The target is a RES domain protein, with the sequence: MASAKAAEFTIYRMHSSAFAASDSTGAMRAPGRWHSQGTRVVYAAEHISLALLETLIHAGGRKLPPRSLTSITVPATVMVETSKWLDDPASRAFGDLWVKSARTAILRVPSIAVNKLEDNFVLNPAHPDFHKIRFNKPEPFALDPRYLTL

The starting binder is a nanobody, numbered sequentially along its chain: QVQLVESGGGLVQPGGSLRLSCAASGFTFRKYEMAWFRQAPGKEREGVSWLPPDTDYSTYVDSVKDRFTISRHNANNTVYLQMNMLKPEDTAIYYCAAGNLDNPKVPRGDFEYWGQGTQVTVSS

Modelled complex:
């Protein structure tokens, strides 16, 4: 149900235990759906299960180094911009322009992994409001061994 | 000289609709990102919707998603904001803005050109 007024909410990032959840180094070294290589962003998901699903899809059946799960609290004062459906490569080009513009700190995007029925979030570390976003304590996340046989 | 002139504001009941127009002149319209901003009484101006140059792709602040639609009509140098399911919290002065991301003299997050604004009031 859409809200008439923005409220504080929580999103989730599954990431390497070797790096802080706020670290954008991985995005800088490799492109994603909403950014080109060299563009600094942080990805997060609407739900823990979506963060996990996106992680497993990216791994492509490979065994992963240790994972951590970090909940991320977005204050109501941080503006969230919503993107509608857009295919690659246009989605990547748009994401790069959005980062360059620094007009909003968070971009809500449809997740193709769940047929656009849930959202992922792209965070811009260069936006002034990024410091208002609270990255909570990362917790080790044990991957169920059955994920490797999917 | 660059001009952005908004029109279409007015008084509407909750649940109603309005269509705002922004007539643009004095620049190469299809090369500019167009946006709508709004400023409620006592609040800072906030972005509402963005339309990148030379595309029909659009984005929106979360609070108006699925209710507002931005579009541009390049032949008429006009950008529109269709506002549906209006709520009292949408009451504001709405501004049209235009920007070129390649212009280094404009601070990031800001726009080069602004209209005068048009009042939208959503009230019983």
């Amino acid at each position: 149900m859409a809200s008439a007024k923005a409220a504080e909410f929580t999103i989730y990032r599954m990431h390497s235990s070797a790096f802080a959840a706020s670290d954008s180094t991985g995005a800088m070294r490799a492109p994603g759906r909403w950014h080109s290589q060299g563009t600094r962003v942080v990805y997060a998901a609407e739900h823990i299960s979506l963060a996990l699903l996106e992680t497993l899809i990216h791994a492509g059946g490979r065994k992963l180094p240790p994972r951590s799960l970090t909940s991320i609290t977005v204050p109501a004062t941080v503006m969230v911009e919503t993107s509608k459906w857009l295919d690659d490569p246009a989605s990547r080009a748009f994401g790069d322009l959005w980062v360059k513009s620094a007009r909003t700190a968070i971009l809500r995007v449809p997740s193709i992994a769940v047929n656009k029925l849930e959202d992922n979030f792209v965070l811009n570390p260069a936006h002034p409001d990024f410091h208002k976003i609270r990255f909570n304590k990362p917790e080790p996340f044990a991957l169920d061994p059955r994920y490797l046989t999917l | 000289q660059v001009q952005l002139v908004e029109s279409g504001g007015g008084l509407v009941q909750p649940g109603g609709s309005l269509r705002l127009s922004c007539a643009a002149s004095g620049f190469t319209f299809r090369k500019y990102e167009m946006a709508w901003f709004r400023q409620a009484p006592g609040k800072e101006r906030e972005g509402v919707s963005w339309l990148p140059p030379d595309t029909d792709y659009s984005t929106y602040v979360d609070s108006v998603k699925d209710r507002f639609t931005i579009s541009r009509h390049n032949a008429n140098n006009t950008v529109y904001l269709q506002m549906n399911m209006l709520k009292p919290e949408d009451t504001a002065i709405y501004y049209c803005a235009a920007g070129n991301l390649d212009n280094p003299k404009v601070p990031r997050g800001d726009f080069e050109y602004w209209g005068q604004g048009t009042q939208v009031t959503v009230s019983s």

All structures and binding effects described here are predicted by computation, not measured in a laboratory.

For the Tyr57Trp+Thr59Arg variant, predicted binding deteriorates. In the starting binder's CDR2, Tyr57 hydrogen-bonds to the target's Ser83 and Lys84 backbone, while Thr59 bonds to Glu81 and lies against Thr82, Ser83 and Phe94. The variant yields no reliable pose, so crowding by the longer arginine is only a possible explanation.

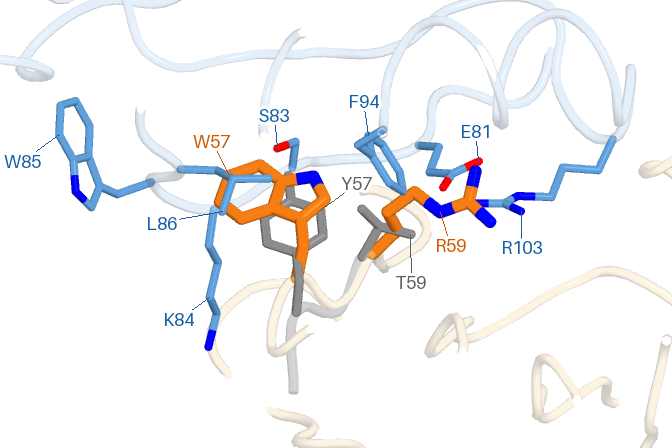
Tyr57Trp+Thr59Arg laid onto the earlier pose near target Glu81, Ser83 and Phe94, with old side chains gray, new ones orange and target residues blue. Here and below, any dashes link polar atoms that lie close in one sampled model; the discussion ignores those that don't recur across predictions.

The Tyr57Trp+Phe111Tyr change greatly helps predicted binding and becomes the running best. Trp57 gives up the tyrosine's hydrogen bonds but covers the target's Leu86, Ala90, Ala93 and Phe94, a nonpolar patch suited to an indole ring. Tyr111, in CDR3, grazes target Arg103, and binder Asp56 gains a salt bridge and a backbone hydrogen bond with Lys84. Neither swap can be credited alone.

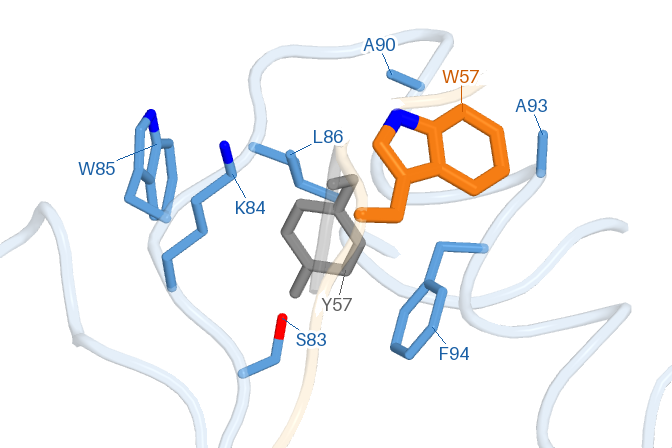
Tyr57Trp beside target Leu86, Ala90, Ala93 and Phe94.

The Trp50Tyr substitution sharply reduces predicted affinity. In CDR2, Trp50 rests against the target's Met79, Glu81, Arg103 and Thr104; tyrosine keeps all but Met79. The binder's Asp56 also loses Lys84, and its Thr59 loses a hydrogen bond to Arg103. The smaller ring probably fills this site less well.

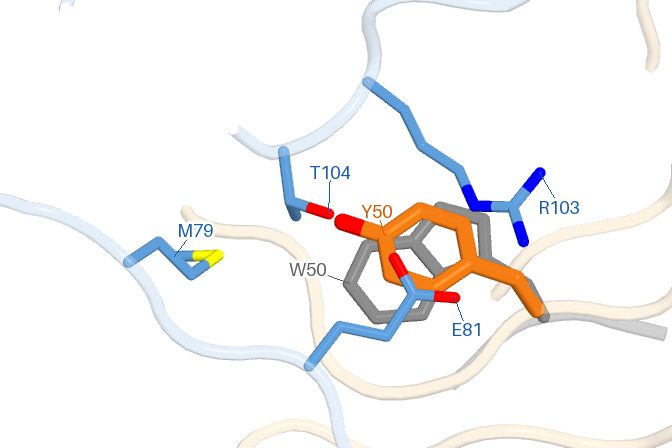
Trp50Tyr among target Met79, Glu81, Arg103 and Thr104.

If Glu33Asp+Thr59Ser+Gly109Leu is made, the binder is expected to bind much worse. Asp33, in CDR1, preserves the salt bridge to target Arg103. Ser59 keeps its hydrogen bonds but, lacking threonine's methyl group, no longer packs against Thr82 and Ser83. In CDR3, Leu109 forfeits glycine's backbone hydrogen bond to target Ser101. Either loss could contribute.

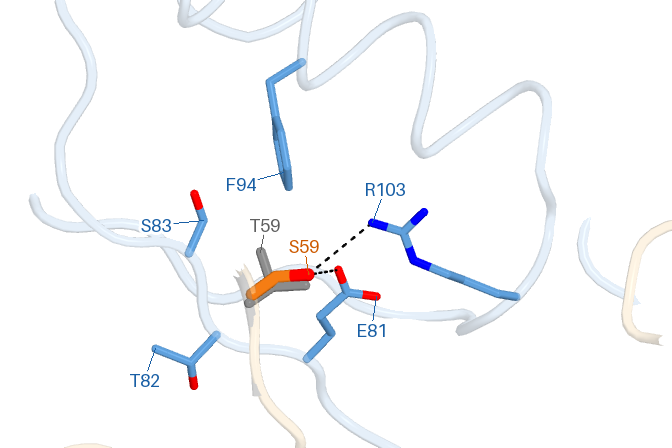
Thr59Ser near target Glu81, Thr82, Ser83 and Phe94.

If Trp57Tyr+Gly99Asn+Val106Ile is engineered into the running best, the target is predicted to find it a looser partner. Tyr57 recovers its hydrogen bonds but leaves the target's Ala90 and Ala93, and binder Asp56 releases Lys84. Neither CDR3 position makes steady contact before or after, which points tentatively to position 57.

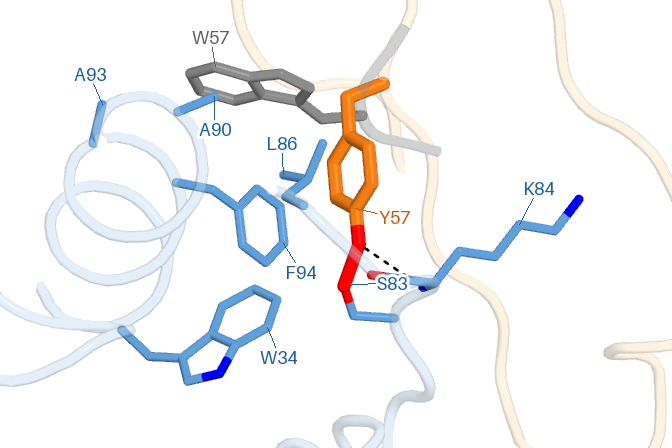
Trp57Tyr near target Ser83, Lys84, Ala90 and Ala93.

Asp56Asn+Thr59Ser+Leu101Thr, when placed in the running best, shifts predicted binding very unfavorably. Uncharged Asn56 trades the salt bridge with target Lys84 for contact with Trp85, and Ser59 again packs less extensively. In CDR3, Leu101 lay against the target's Leu97 and Ser101, whereas the shorter threonine holds neither. New hydrogen bonds to Lys84 from binder Ser58 and Lys65 apparently cannot compensate.

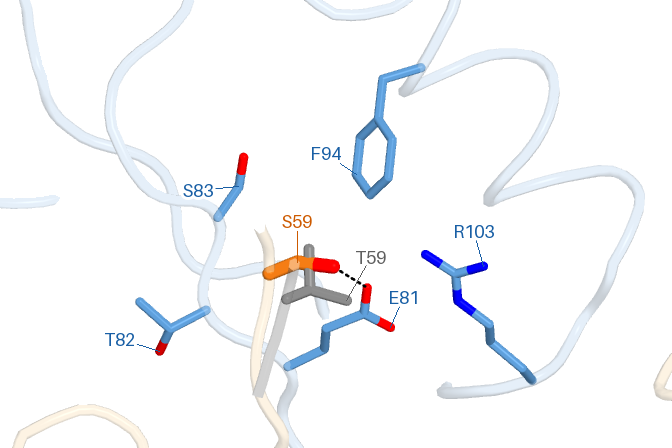
Thr59Ser beside target Glu81, Phe94 and Arg103.

For the Arg108Thr variant, modelled binding weakens. The binder's Arg108 reaches from CDR3 to the backbone of target Val99 and Lys100, at the end of a helix, where exposed carbonyls typically welcome a positive hydrogen-bond donor. Threonine still touches Ala102 but seems too short to make those bonds.

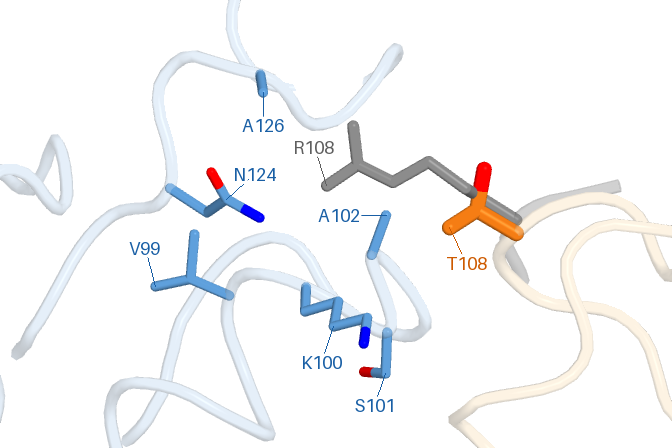
Arg108Thr near target Val99, Lys100 and Ala102.

The Gly109Trp change hurts predicted binding. The backbone hydrogen bond to target Ser101 disappears, and the indole only brushes Ser101 and Ala102. The binder's Asp102 and Arg108 also lose their links to target Lys100. Glycine probably allows a close approach that a bulky side chain prevents.

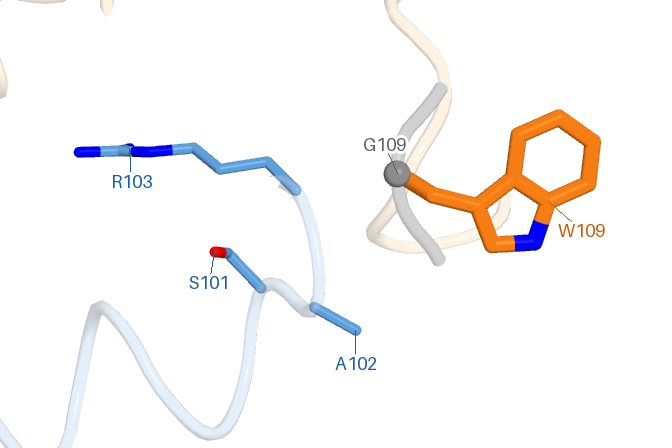
Gly109Trp beside target Ser101, Ala102 and Arg103.

The Gly99Lys substitution enhances predicted affinity and is carried forward. Where glycine made no steady contact, lysine hydrogen-bonds to both the side chain and backbone of target Ser101, and binder Glu33 gains a bond to the same serine. Lysine's reach may be what the earlier asparagine lacked. The improvement comes despite binder Asp56 losing Lys84, so that salt bridge appears dispensable.

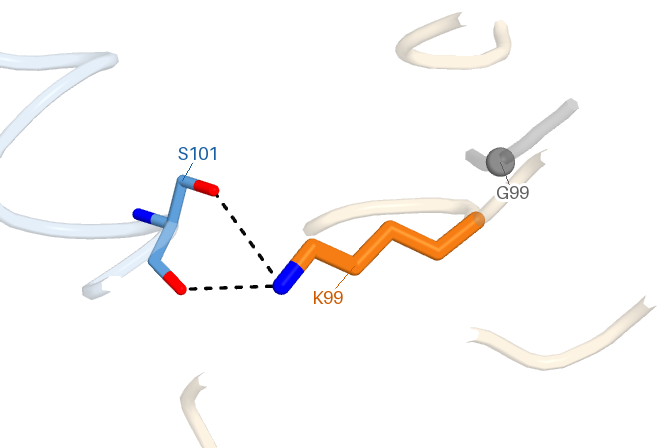
Gly99Lys beside target Ser101.

If Trp50Met+Leu101Arg+Arg108Lys is made, the binder is predicted to bind far worse. The swaps remove the broad ring against target Arg103, put a charge beside Leu97 and replace the guanidinium group bonded to the Val99 backbone. No dependable pose emerges, so their effects cannot be separated.

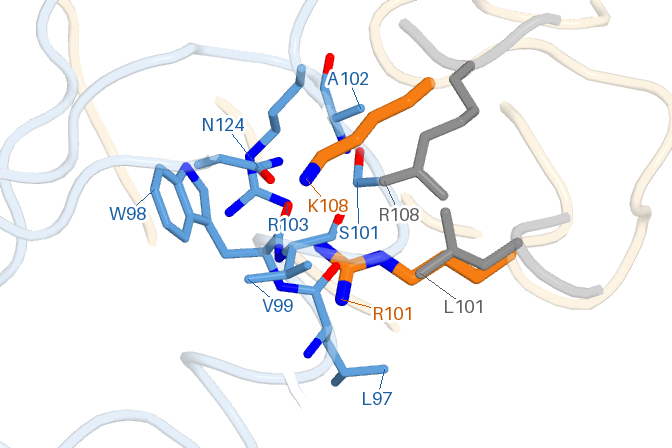
Leu101Arg+Arg108Lys laid onto the earlier pose near target Leu97, Val99 and Ala102.

If Glu33Leu is engineered into the running best, the target is expected to find it a much looser partner. Glu33 forms a salt bridge with target Arg103 and a hydrogen bond with Ser101; leucine can make neither and only skims both residues. Binder Lys99 also loses its bond to the Ser101 side chain, suggesting that the acid supports a shared polar network.

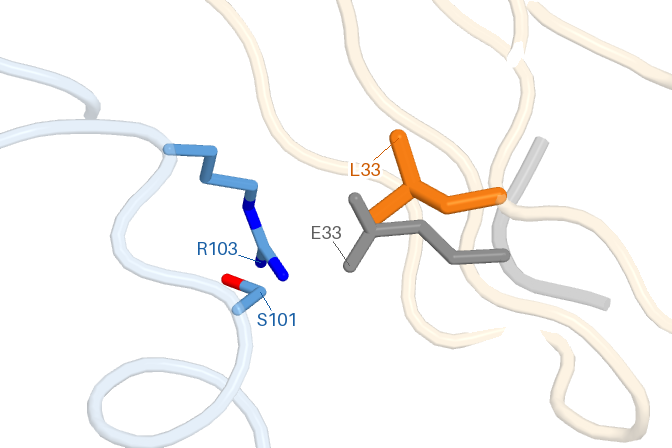
Glu33Leu beside target Ser101 and Arg103.

Thr55Ser+Trp57His+Asp110Arg, when placed in the running best, favorably shifts predicted binding, and all three swaps are kept. His57 gives up the target's Ala90 and Ala93 but stays against Leu86 and Phe94 and hydrogen-bonds to Ser83, combining ring packing with polarity. Ser55 in CDR2 and Arg110 in CDR3, like their predecessors, make no steady contact. Histidine is the visible explanation, but it is not tested alone.

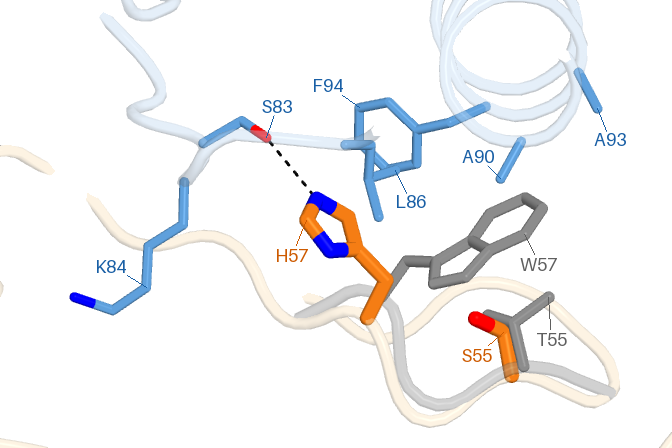
Thr55Ser+Trp57His near target Ser83, Leu86 and Phe94.

For the Trp50His+His57Tyr+Gly109Asn variant, predicted binding deteriorates severely, and the pose is uncertain. The design shrinks the ring against target Met79, enlarges the one beside Ser83 and adds a side chain next to Ser101. Earlier single swaps make positions 50 and 109 plausible causes.

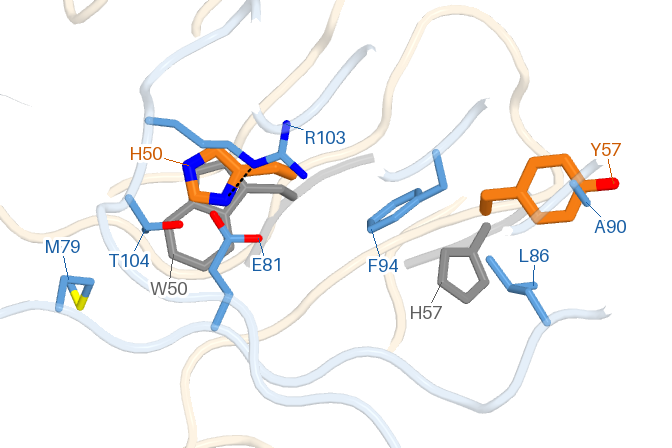
Trp50His+His57Tyr near target Met79, Arg103, Leu86 and Phe94.

The Pro52Gly change is about neutral for predicted binding and is not adopted. Glycine loses the CDR2 proline's contact with target Phe94, while binder Thr59 regains a hydrogen bond to Arg103. The proline contact may matter little, or the two effects may cancel.

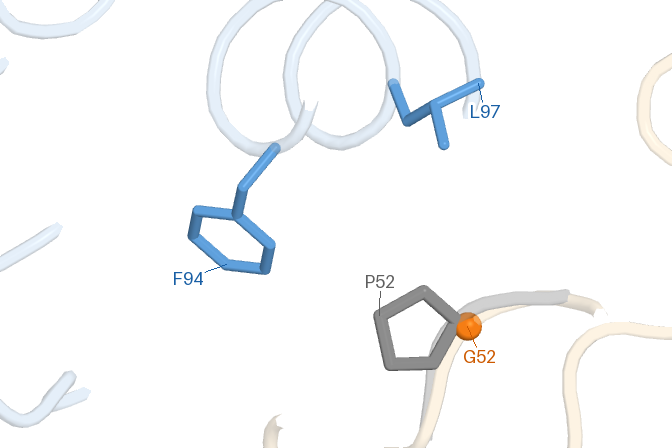
Pro52Gly near target Phe94 and Leu97.

The Thr59Lys substitution greatly reduces predicted affinity. Threonine fits among the target's Glu81, Thr82, Ser83 and Phe94, and although lysine might seem a good partner for Glu81, no trustworthy pose results. Together with the earlier arginine design, this suggests too little room for a long, charged side chain.

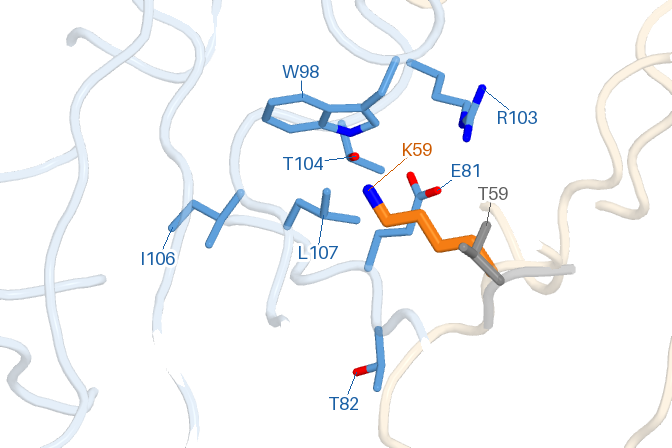
Thr59Lys laid onto the earlier pose near target Glu81, Thr82 and Arg103.

If Trp50Leu+Arg108Gly+Gly109Ser is made, the binder is expected to bind much more weakly. The swaps remove the indole against target Arg103, delete the side chain bonded to Val99 and alter the glycine paired with Ser101. The variant cannot be placed reliably, and each position has already proved sensitive on its own.

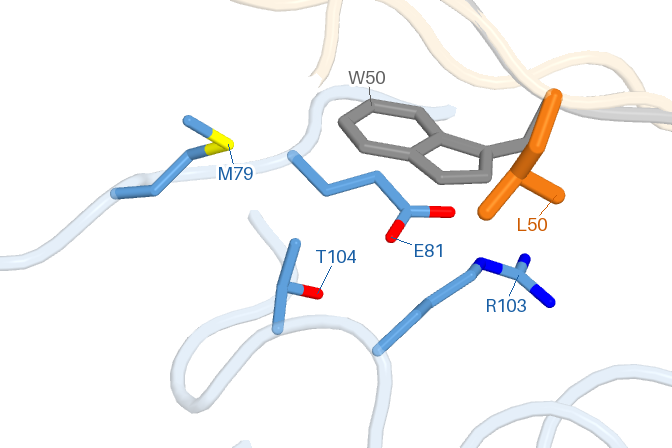
Trp50Leu laid onto the earlier pose among target Met79, Glu81, Arg103 and Thr104.

If His57Asp+Arg108Thr is engineered into the running best, the target is predicted to find it a far looser partner. Asp57 loses the hydrogen bond to target Ser83 and sets a charge against nonpolar Leu86 and Phe94. Thr108 cannot hold the Val99 backbone, and neighboring Gly109 loses its bond to target Ser101. Both swaps probably contribute.

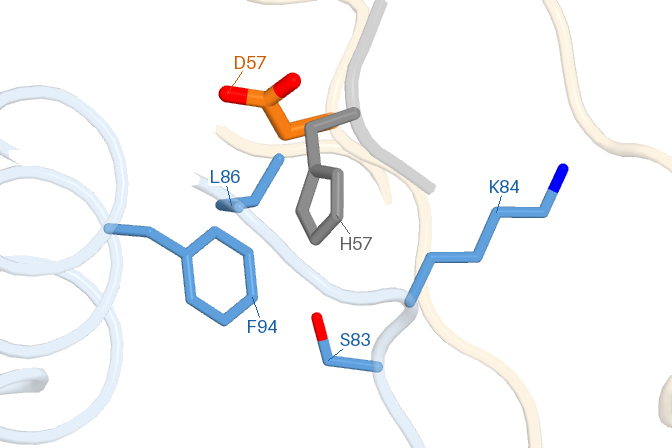
His57Asp near target Ser83, Leu86 and Phe94.

Leu101Glu, when placed in the running best, shifts predicted binding strongly for the worse. Leucine lies along the target's helix at Leu97, Lys100 and Ser101, whereas glutamate makes no steady contact, even with the lysine. The binder's Glu33 and Lys99 each lose a hydrogen bond to Ser101. Nonpolar packing here probably steadies the surrounding polar contacts.

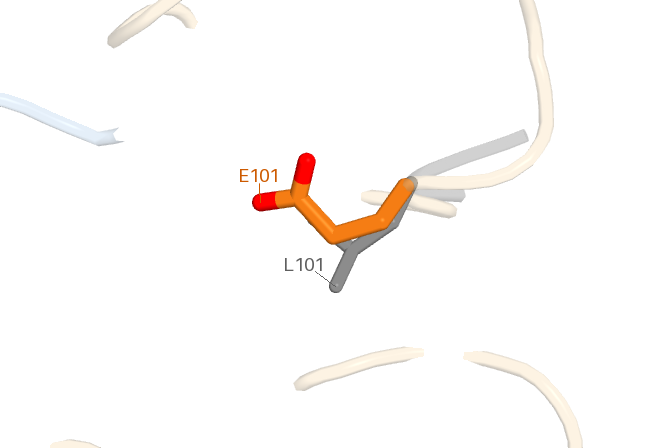
Leu101Glu, with the old binder laid onto the new pose and no target residue close enough to be drawn.

The best design overall carries Thr55Ser+Tyr57His+Gly99Lys+Asp110Arg+Phe111Tyr. It has a confidently modelled interface and is predicted to bind far better than the starting binder. Its sequence is: QVQLVESGGGLVQPGGSLRLSCAASGFTFRKYEMAWFRQAPGKEREGVSWLPPDSDHSTYVDSVKDRFTISRHNANNTVYLQMNMLKPEDTAIYYCAAKNLDNPKVPRGRYEYWGQGTQVTVSS

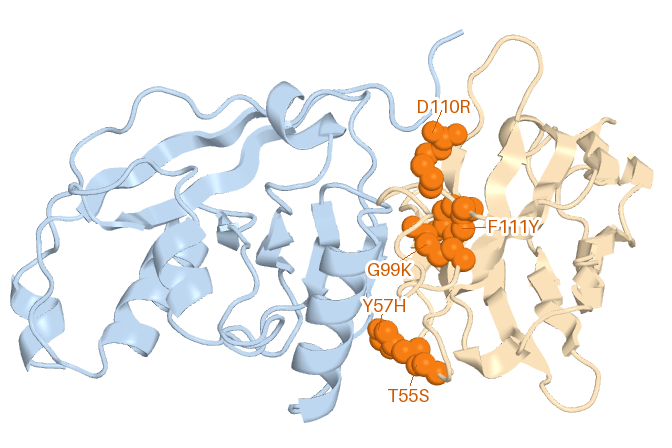
The final complex, with the target pale blue, the binder pale orange and side chains that differ from the start as orange spheres.

Against this target, the predictions favor a binder that surrounds Ser101 and Arg103 with polar partners: an acid at position 33, lysine at 99 and the backbone of glycine at 109. The binder's Leu101 supplies nonpolar packing on the adjoining helix, and its Arg108 bonds to the target's backbone at Val99. Along the target's Glu81–Ser83 strand, the predictions favor tryptophan at 50, compact threonine at 59 and a ring at 57 that covers Leu86 and Phe94, with histidine also reaching Ser83. The binder's Asp102 and Asp62 form salt bridges with target Lys100 and Arg108 respectively, and its Tyr60 backbone pairs with Thr82, though none of these is tested by a swap.

The predictions argue against smaller side chains at 50 and 108, long basic ones at 59, bulk at 109, a nonpolar residue at 33 and charge at 101. Position 52 tolerates glycine, while the individual contributions of Ser55, Arg110 and Tyr111 remain unresolved.